Student: A tyrosine sits in a loop beside an acidic stretch of helix on our target, the CdiI immunity protein domain-containing protein from Paracoccus onubensis. The binder is a nanobody.

The target sequence is: MEGVLILSTDTKTVLSFWDANAYYPEDAFDYVRCLRESEVIILQKEIQALMQADDMTRIISRLTGFQFKSAENTRSFLKALKGHLFSAQPVPEIAEYL

The starting nanobody is: EVQLQASGGGLVQAGGSLRLSCAASGSIYKILRMAWYRQSPGKERELVAKSGSSGNSVADSVKGRFTISNDAAKNTVDLQMNSLKPEDTAVYYCNAILVRRYGDSLVLGKVWGQGTQVTVSS

This is the structural model for those sequences.
């Protein structure tokens, strides 16, 4: 169980908008706006923790169904995702980060 | 639980019109988007039209012929299909991305309706 990052349901749900089998990234922000402020804070913290996790690439590849080549590529995707959700940046296209 | 009920399909001559309707029912906190997909034999299901937070849009192949509209009060989305062509023949499916509330938790649902056959004769 070493290095296991436990993610809230909301974080897994947000990532599921980039699922290879059900790809709806443009709707993720509207889901986030349904969350309470405390849940948004947790979401932000968990995305940041993911970017620092040793097994980030495995976790994100499993949750989205896409195969990332490296931690650097995966981290770049998560940075773009964070920018979209919290800093009004464009919706990231996951294929640009694989 | 949430259900999508699609209706309005049928047989029509080329150049004709049909209106499909999809109603969402059940325990719904908020609908994020509703959409119409279609699938012809031997082909993958394709997006035809969607209505959601970014507004309404239709696929390039049906632009100018199909219009999507919603009634948020009734949780319905309609697809008006004009100038129908034989290549529009397919099973049409409605789809919704929505949020349900379970106590203090929100749960995302990705729900599909039953297909409705549209057949356009030449």
């Amino acid at each position: 169980m070493e290095g296991v990052l436990i993610l809230s349901t909301d974080t897994k749900t947000v990532l599921s908008f980039w699922d290879a089998n059900a790809y709806y990234p443009e709707d993720a922000f509207d889901y986030v706006r349904c969350l309470r402020e405390s849940e948004v804070i947790i979401l932000q913290k968990e995305i940041q923790a993911l970017m620092q996790a040793d097994d980030m690439t495995r976790i994100i590849s499993r949750l989205t169904g896409f195969q990332f080549k490296s931690a650097e590529n995966t981290r770049s995707f998560l940075k773009a995702l964070k920018g979209h959700l919290f800093s009004a940046q464009p919706v990231p296209e996951i294929a640009e980060y694989l | 639980e949430v259900q999508l009920q699609a209706s309005g399909g049928g047989l029509v001559q080329a150049g004709g019109s049909l209106r499909l309707s999809c109603a969402a029912s059940g325990s719904i906190y908020k609908i994020l988007r509703m959409a119409w997909y279609r699938q012809s034999p031997g082909k993958e299901r394709e997006l035809v039209a969607k209505s959601g937070s970014s507004g309404n849009s239709v696929a390039d192949s049906v632009k100018g012929r199909f219009t999507i509209s919603n009634d948020a009060a009734k949780n319905t989305v309609d697809l008006q299909m004009n100038s129908l062509k034989p290549e529009d023949t397919a099973v049409y499916y409605c789809n919704a991305i929505l949020v349900r509330r379970y106590g203090d938790s929100l749960v995302l649902g990705k729900v599909w309706g039953q297909g409705t056959q549209v057949t356009v004769s030449s």

Numbering runs sequentially along each chain. What surrounds that tyrosine?

Tutor: It is the target's Y24, followed by the acidic E26, D27 and D30. The site also offers F17, Y31, C34 and L35 for nonpolar packing. Each step makes a replacement in the incumbent, the best nanobody so far. All structures and outcomes here are computed, and none has been checked by experiment.

Student: The first step is L108A in CDR3, where the leucine rests against the target's T13, F17 and Y31. What happens?

Tutor: Predicted binding is greatly reduced, and the model finds no reliable pose. In this design, alanine probably leaves too much space beside the aromatic rings.

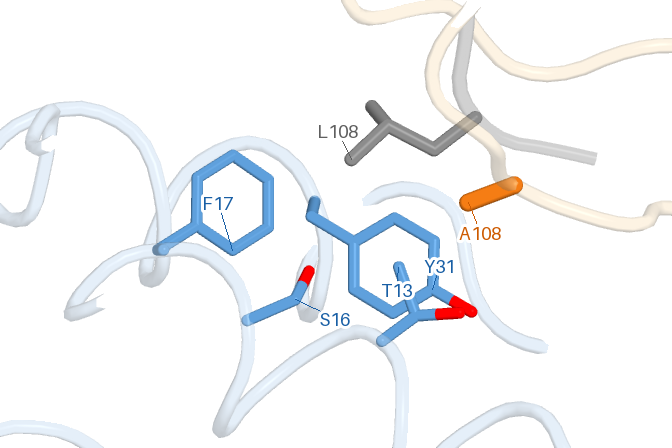
L108A near the target's T13, F17 and Y31, with the old side chain gray, the new one orange and target residues blue. Dashes in these pictures mark polar contacts in a single prediction; the text follows the consensus of the predictions, so the two can differ.

Student: What about L108F, giving that same leucine's place to a ring?

Tutor: It is a far poorer predicted binder, also without a dependable pose. Phenylalanine is hydrophobic too, but may be too bulky or rigid for the space.

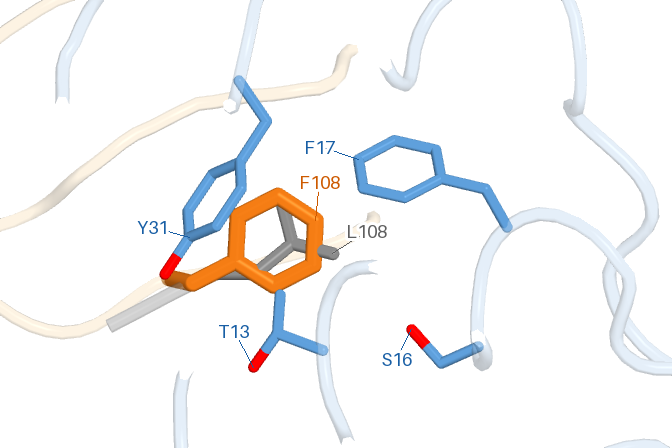
L108F with the target's T13, S16, F17 and Y31.

Student: K110 in CDR3 lies against the target's Y24. How does K110D fare?

Tutor: Predicted binding is reduced, and the pose becomes uncertain. Aspartate probably cannot lie along the ring as lysine's long chain can, and it brings negative charge toward an acidic site.

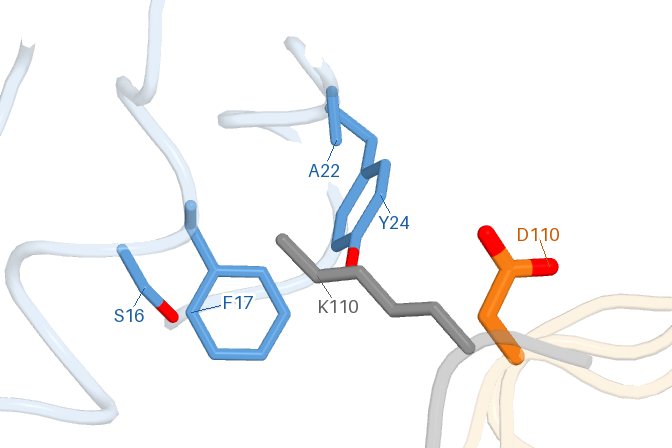
K110D with the target's F17, A22 and Y24.

Student: R33 in CDR1 touches the target's Y24 and forms a salt bridge with D27. What does R33Y do?

Tutor: It is predicted to be very damaging, leaving no trustworthy complex. Tyrosine can pack but carries no positive charge, so losing the salt bridge is a likely cause.

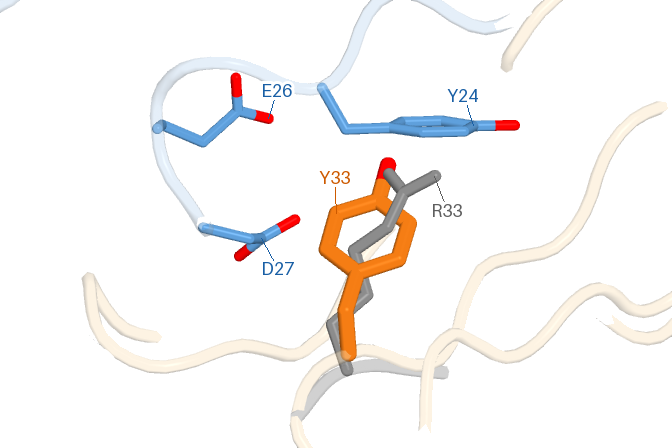
R33Y, laid onto the earlier design's pose, with the target's Y24, E26 and D27.

Student: Next is L32N, at a CDR1 leucine that contacts the target's F17, D30 and Y31.

Tutor: By the model, that nanobody is much less likely to bind, and its placement is unclear. Asparagine is similar in size but polar, which presumably suits the aromatic surface poorly.

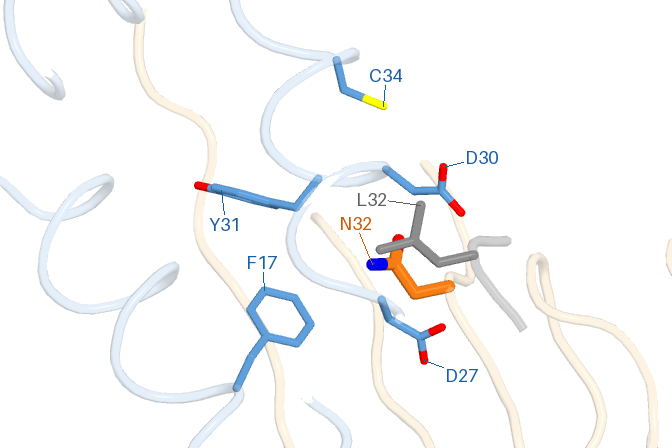
L32N with the target's F17, D27, D30 and Y31.

Student: And L106D? This CDR3 leucine covers the target's C34 and L35.

Tutor: It is predicted to impair binding severely, with no convincing pose. Burying a carboxylate against nonpolar side chains is probably costly.

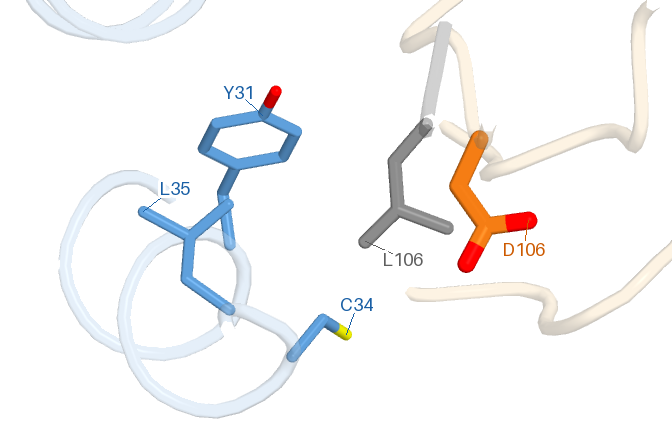
L106D, laid onto the earlier design's pose, with the target's Y31, C34 and L35.

Student: Y29 in CDR1 also leans on the target's C34. What comes of Y29R?

Tutor: A much poorer predicted binder, which the model cannot place reliably. The ring may give the cysteine a flat cover that a flexible, charged chain cannot.

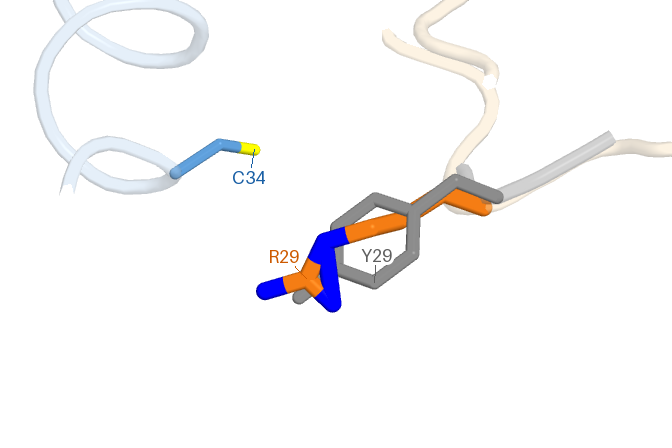
Y29R beside the target's C34.

Student: G52 in CDR2 has no lasting contact with the target. What about G52R?

Tutor: Predicted binding is improved, and this becomes the incumbent. The arginine lies against the target's E26 and forms salt bridges with E26 and D27. The nanobody's L32 loses its contact with F17, and S53 its hydrogen bond to D30, but the new charge pairing appears to outweigh that.

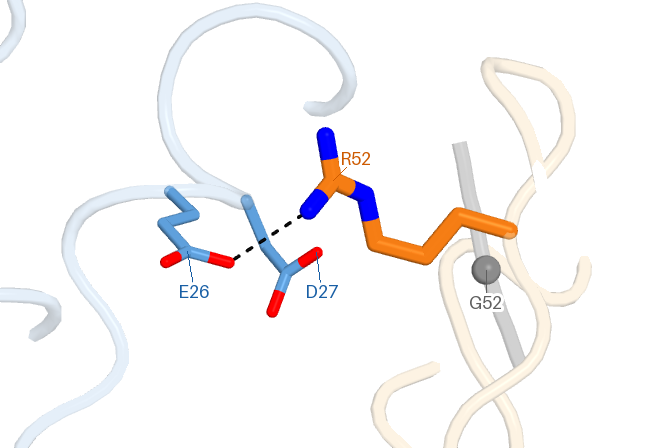
G52R with the target's E26 and D27.

Student: S105 in CDR3 makes no steady contact either. How does S105G compare?

Tutor: Predicted binding is essentially unchanged, so the incumbent keeps its serine. Glycine also stays clear of the target, which probably explains the indifference.

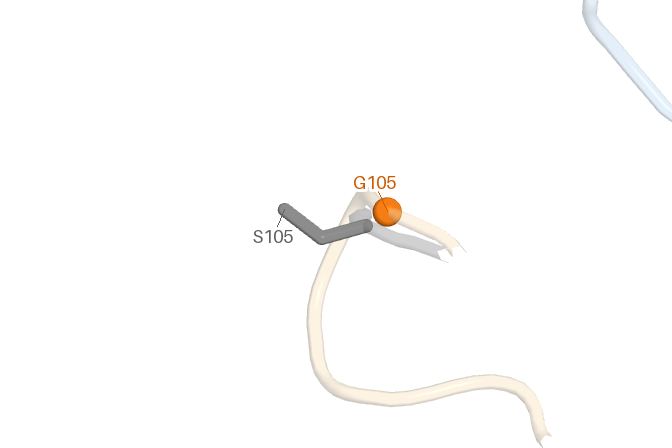
S105G, with no target residue close enough to be drawn.

Student: Now L108A is tried with R52 present, where the leucine touches the target's T13 and F17.

Tutor: Predicted binding is sharply reduced, and no reliable pose emerges. The added arginine apparently cannot make up for the lost packing.

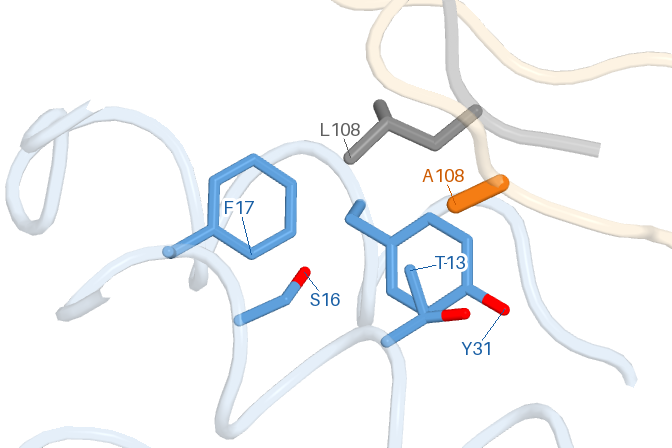
L108A with the target's T13, S16, F17 and Y31.

Student: I97 in CDR3 sits against the target's Y24. What does I97W give?

Tutor: A nanobody far less likely to bind, by the model, with no settled position on the target. Tryptophan is probably too large to fit beside Y24.

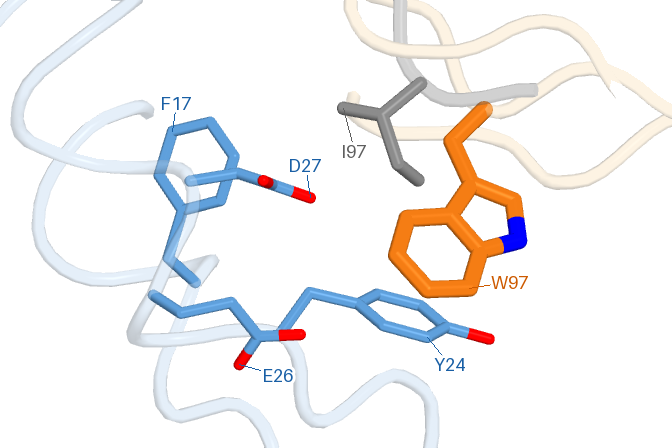
I97W with the target's F17, Y24, E26 and D27.

Student: And I97V, at that same isoleucine?

Tutor: It is predicted to be advantageous and is carried forward alongside R52. Valine keeps the contact with Y24. The nanobody's L32 now reaches the target's F17 and D27, and its N95 forms a hydrogen bond to Y24. Removing one methyl group may let the surfaces settle closer.

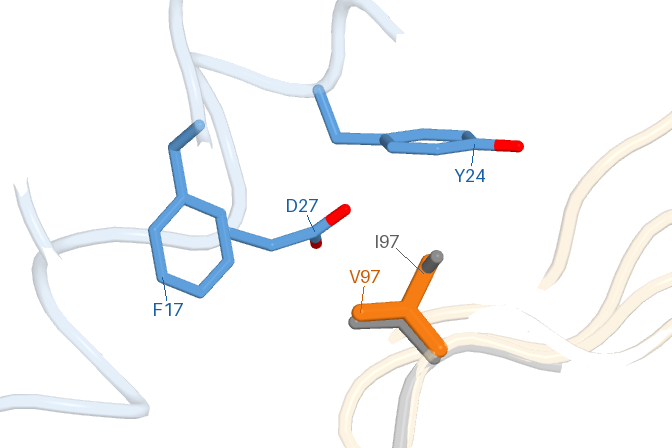
I97V with the target's F17, Y24 and D27.

Student: In this incumbent, R52 lies against the target's E26, hydrogen-bonds to its backbone and forms salt bridges with D27 and D30. What happens with the reversal, R52G?

Tutor: Predicted binding is greatly reduced. Glycine makes no steady contact, and although the nanobody's S53 regains its hydrogen bond to D30, that seems a poor substitute for the arginine's network.

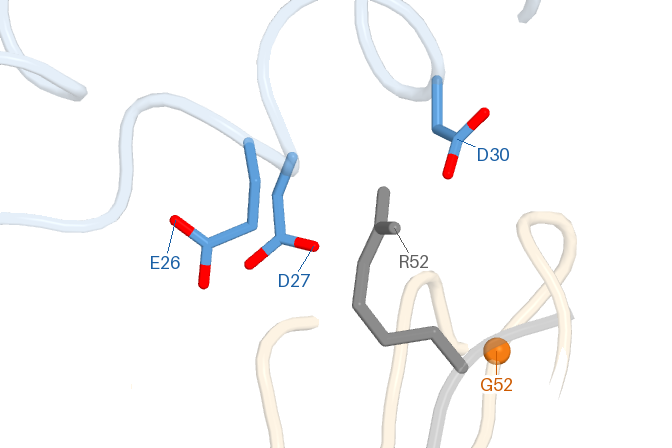
R52G with the target's E26, D27 and D30.

Student: K30 in CDR1 only grazes the target's C34. How about K30L?

Tutor: It is a far poorer predicted binder. Leucine grazes C34 in much the same way, so the contacts do not explain the result. Losing a positive charge near an acidic target is one possibility.

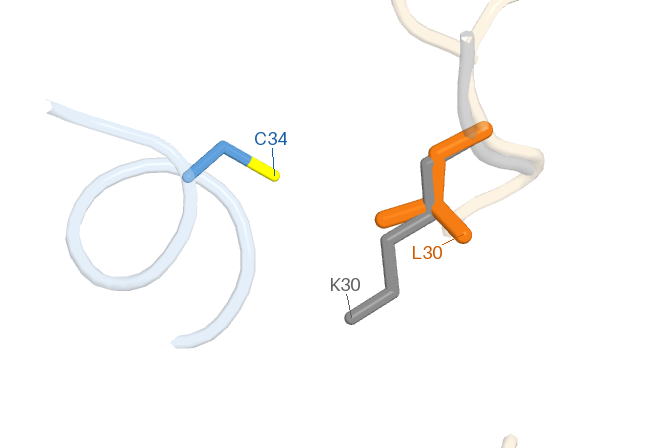
K30L beside the target's C34.

Student: What does R52Y do to the arginine that engages the target's E26, D27 and D30?

Tutor: It is predicted to impair binding heavily. Tyrosine still rests on E26 but makes neither the salt bridges nor the backbone hydrogen bond, and the nanobody's L32 loses D27. Together with the glycine result, this suggests that the position needs charge and hydrogen bonding more than bulk.

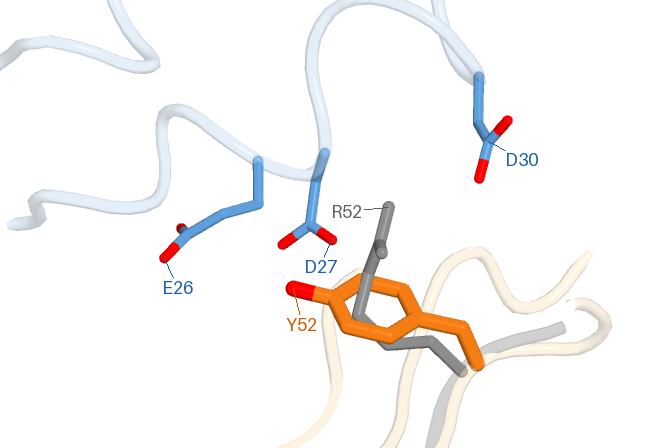
R52Y with the target's E26, D27 and D30.

Student: V99 in CDR3 meets the target's Y31. What follows from V99A?

Tutor: Predicted binding is much reduced. Alanine makes no steady contact, the nanobody's L32 loses F17 and D27, and R52 loses its salt bridge with D30. Valine may act as a prop that keeps the other contacts aligned.

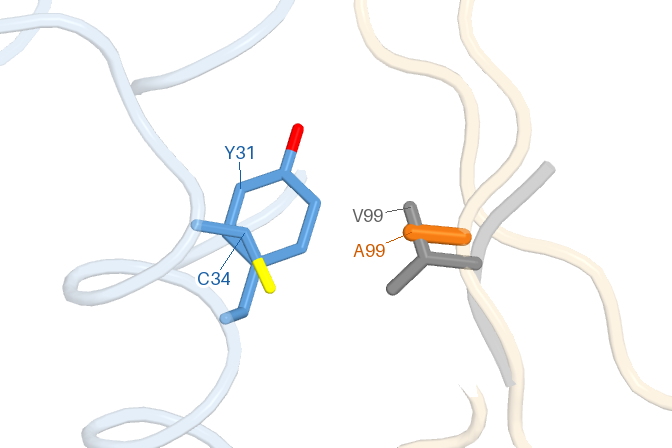
V99A with the target's Y31 and C34.

Student: L108A comes up with both R52 and V97 in place. The leucine still touches the target's T13 and F17.

Tutor: Here it gives a better predicted binder, the new incumbent. Alanine keeps the contact with F17. The nanobody's V97 gains the target's D27, S105 reaches T9, and the L106 backbone hydrogen-bonds to Y31. Meanwhile L32 loses F17 and D27, and R33 loses Y24.

Only I97V separates this from the previous attempt at L108A, so the effect depends on position 97. Perhaps the two smaller side chains together let CDR3 reseat, whereas with isoleucine present the alanine merely leaves a gap.

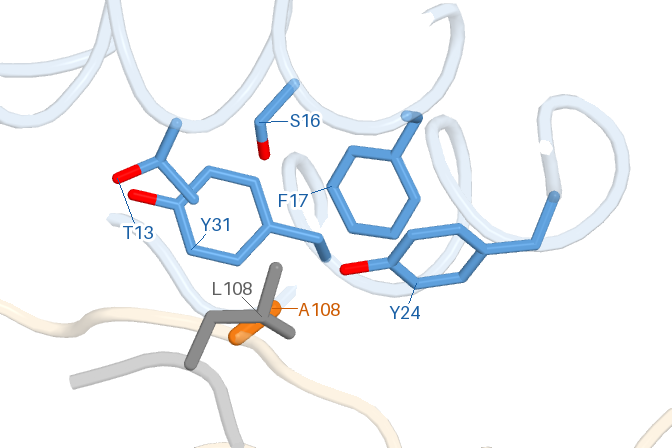
L108A with the target's T13, F17, Y24 and Y31.

Student: Y29 still rests on the target's C34. What about Y29D?

Tutor: It is predicted to be highly damaging, and no dependable pose remains. Since both charges fare badly here, the likely problem is losing the ring's packing.

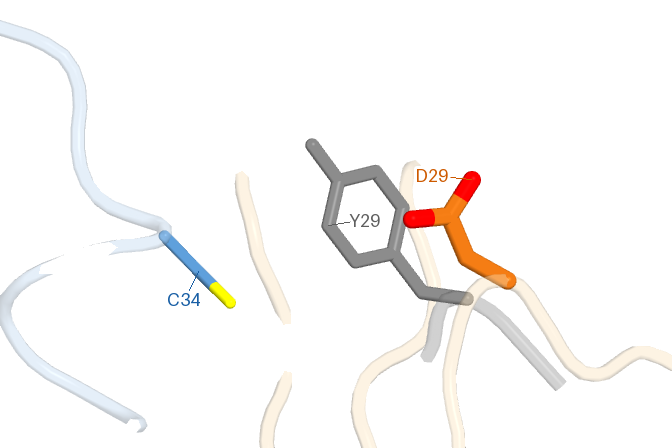
Y29D beside the target's C34.

Student: K50 in CDR2 forms a salt bridge with the target's E26 in the starting design, but has no steady contact in the incumbent. How does K50S do?

Tutor: By the model it is much less likely to bind, and the pose is uncertain. Direct contacts do not account for that. The lysine may attract the acidic patch from a distance or support neighboring nanobody residues.

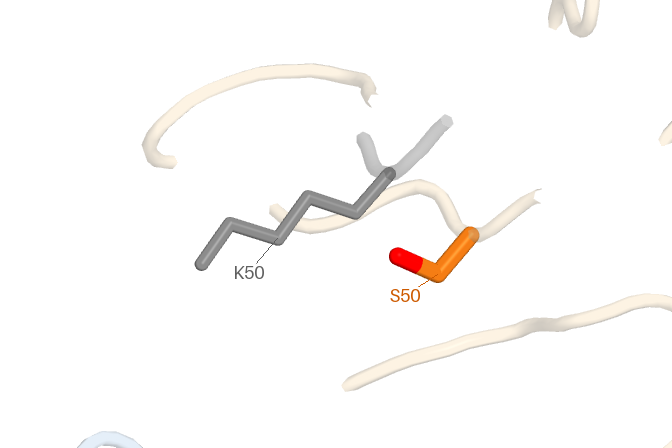
K50S, with no target residue close enough to be drawn.

Student: Which design comes out best?

Tutor: The one carrying G52R, I97V and L108A. It is a far better predicted binder than the start, with a confidently modelled interface.

Its sequence is: EVQLQASGGGLVQAGGSLRLSCAASGSIYKILRMAWYRQSPGKERELVAKSRSSGNSVADSVKGRFTISNDAAKNTVDLQMNSLKPEDTAVYYCNAVLVRRYGDSLVAGKVWGQGTQVTVSS

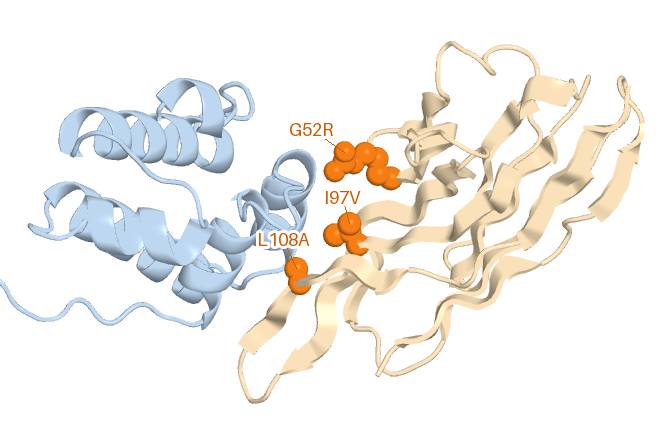
The whole final complex, with the target pale blue, the nanobody pale orange and side chains that differ from the start as orange spheres.

Student: So what does this target want from a binder?

Tutor: The predictions favor positive charge facing its acidic helix. The nanobody's R33 pairs with D27, while R52 pairs with D27 and D30 and hydrogen-bonds to the backbone of E26. They also favor keeping K110 against Y24, along with K30 and K50, whose roles are less clear.

Elsewhere they favor well-fitted nonpolar packing: the nanobody's Y29 and L106 on the target's C34, L32 on Y31, and a modest valine at 97 against Y24. V99 is worth keeping too. Alanine at 108 suits F17, but among these designs only when V97 is present.

The changes to avoid are large rings at 97 or 108, tyrosine in place of either interface arginine, aspartate at 110, and polar or charged side chains at 29, 32 or 106.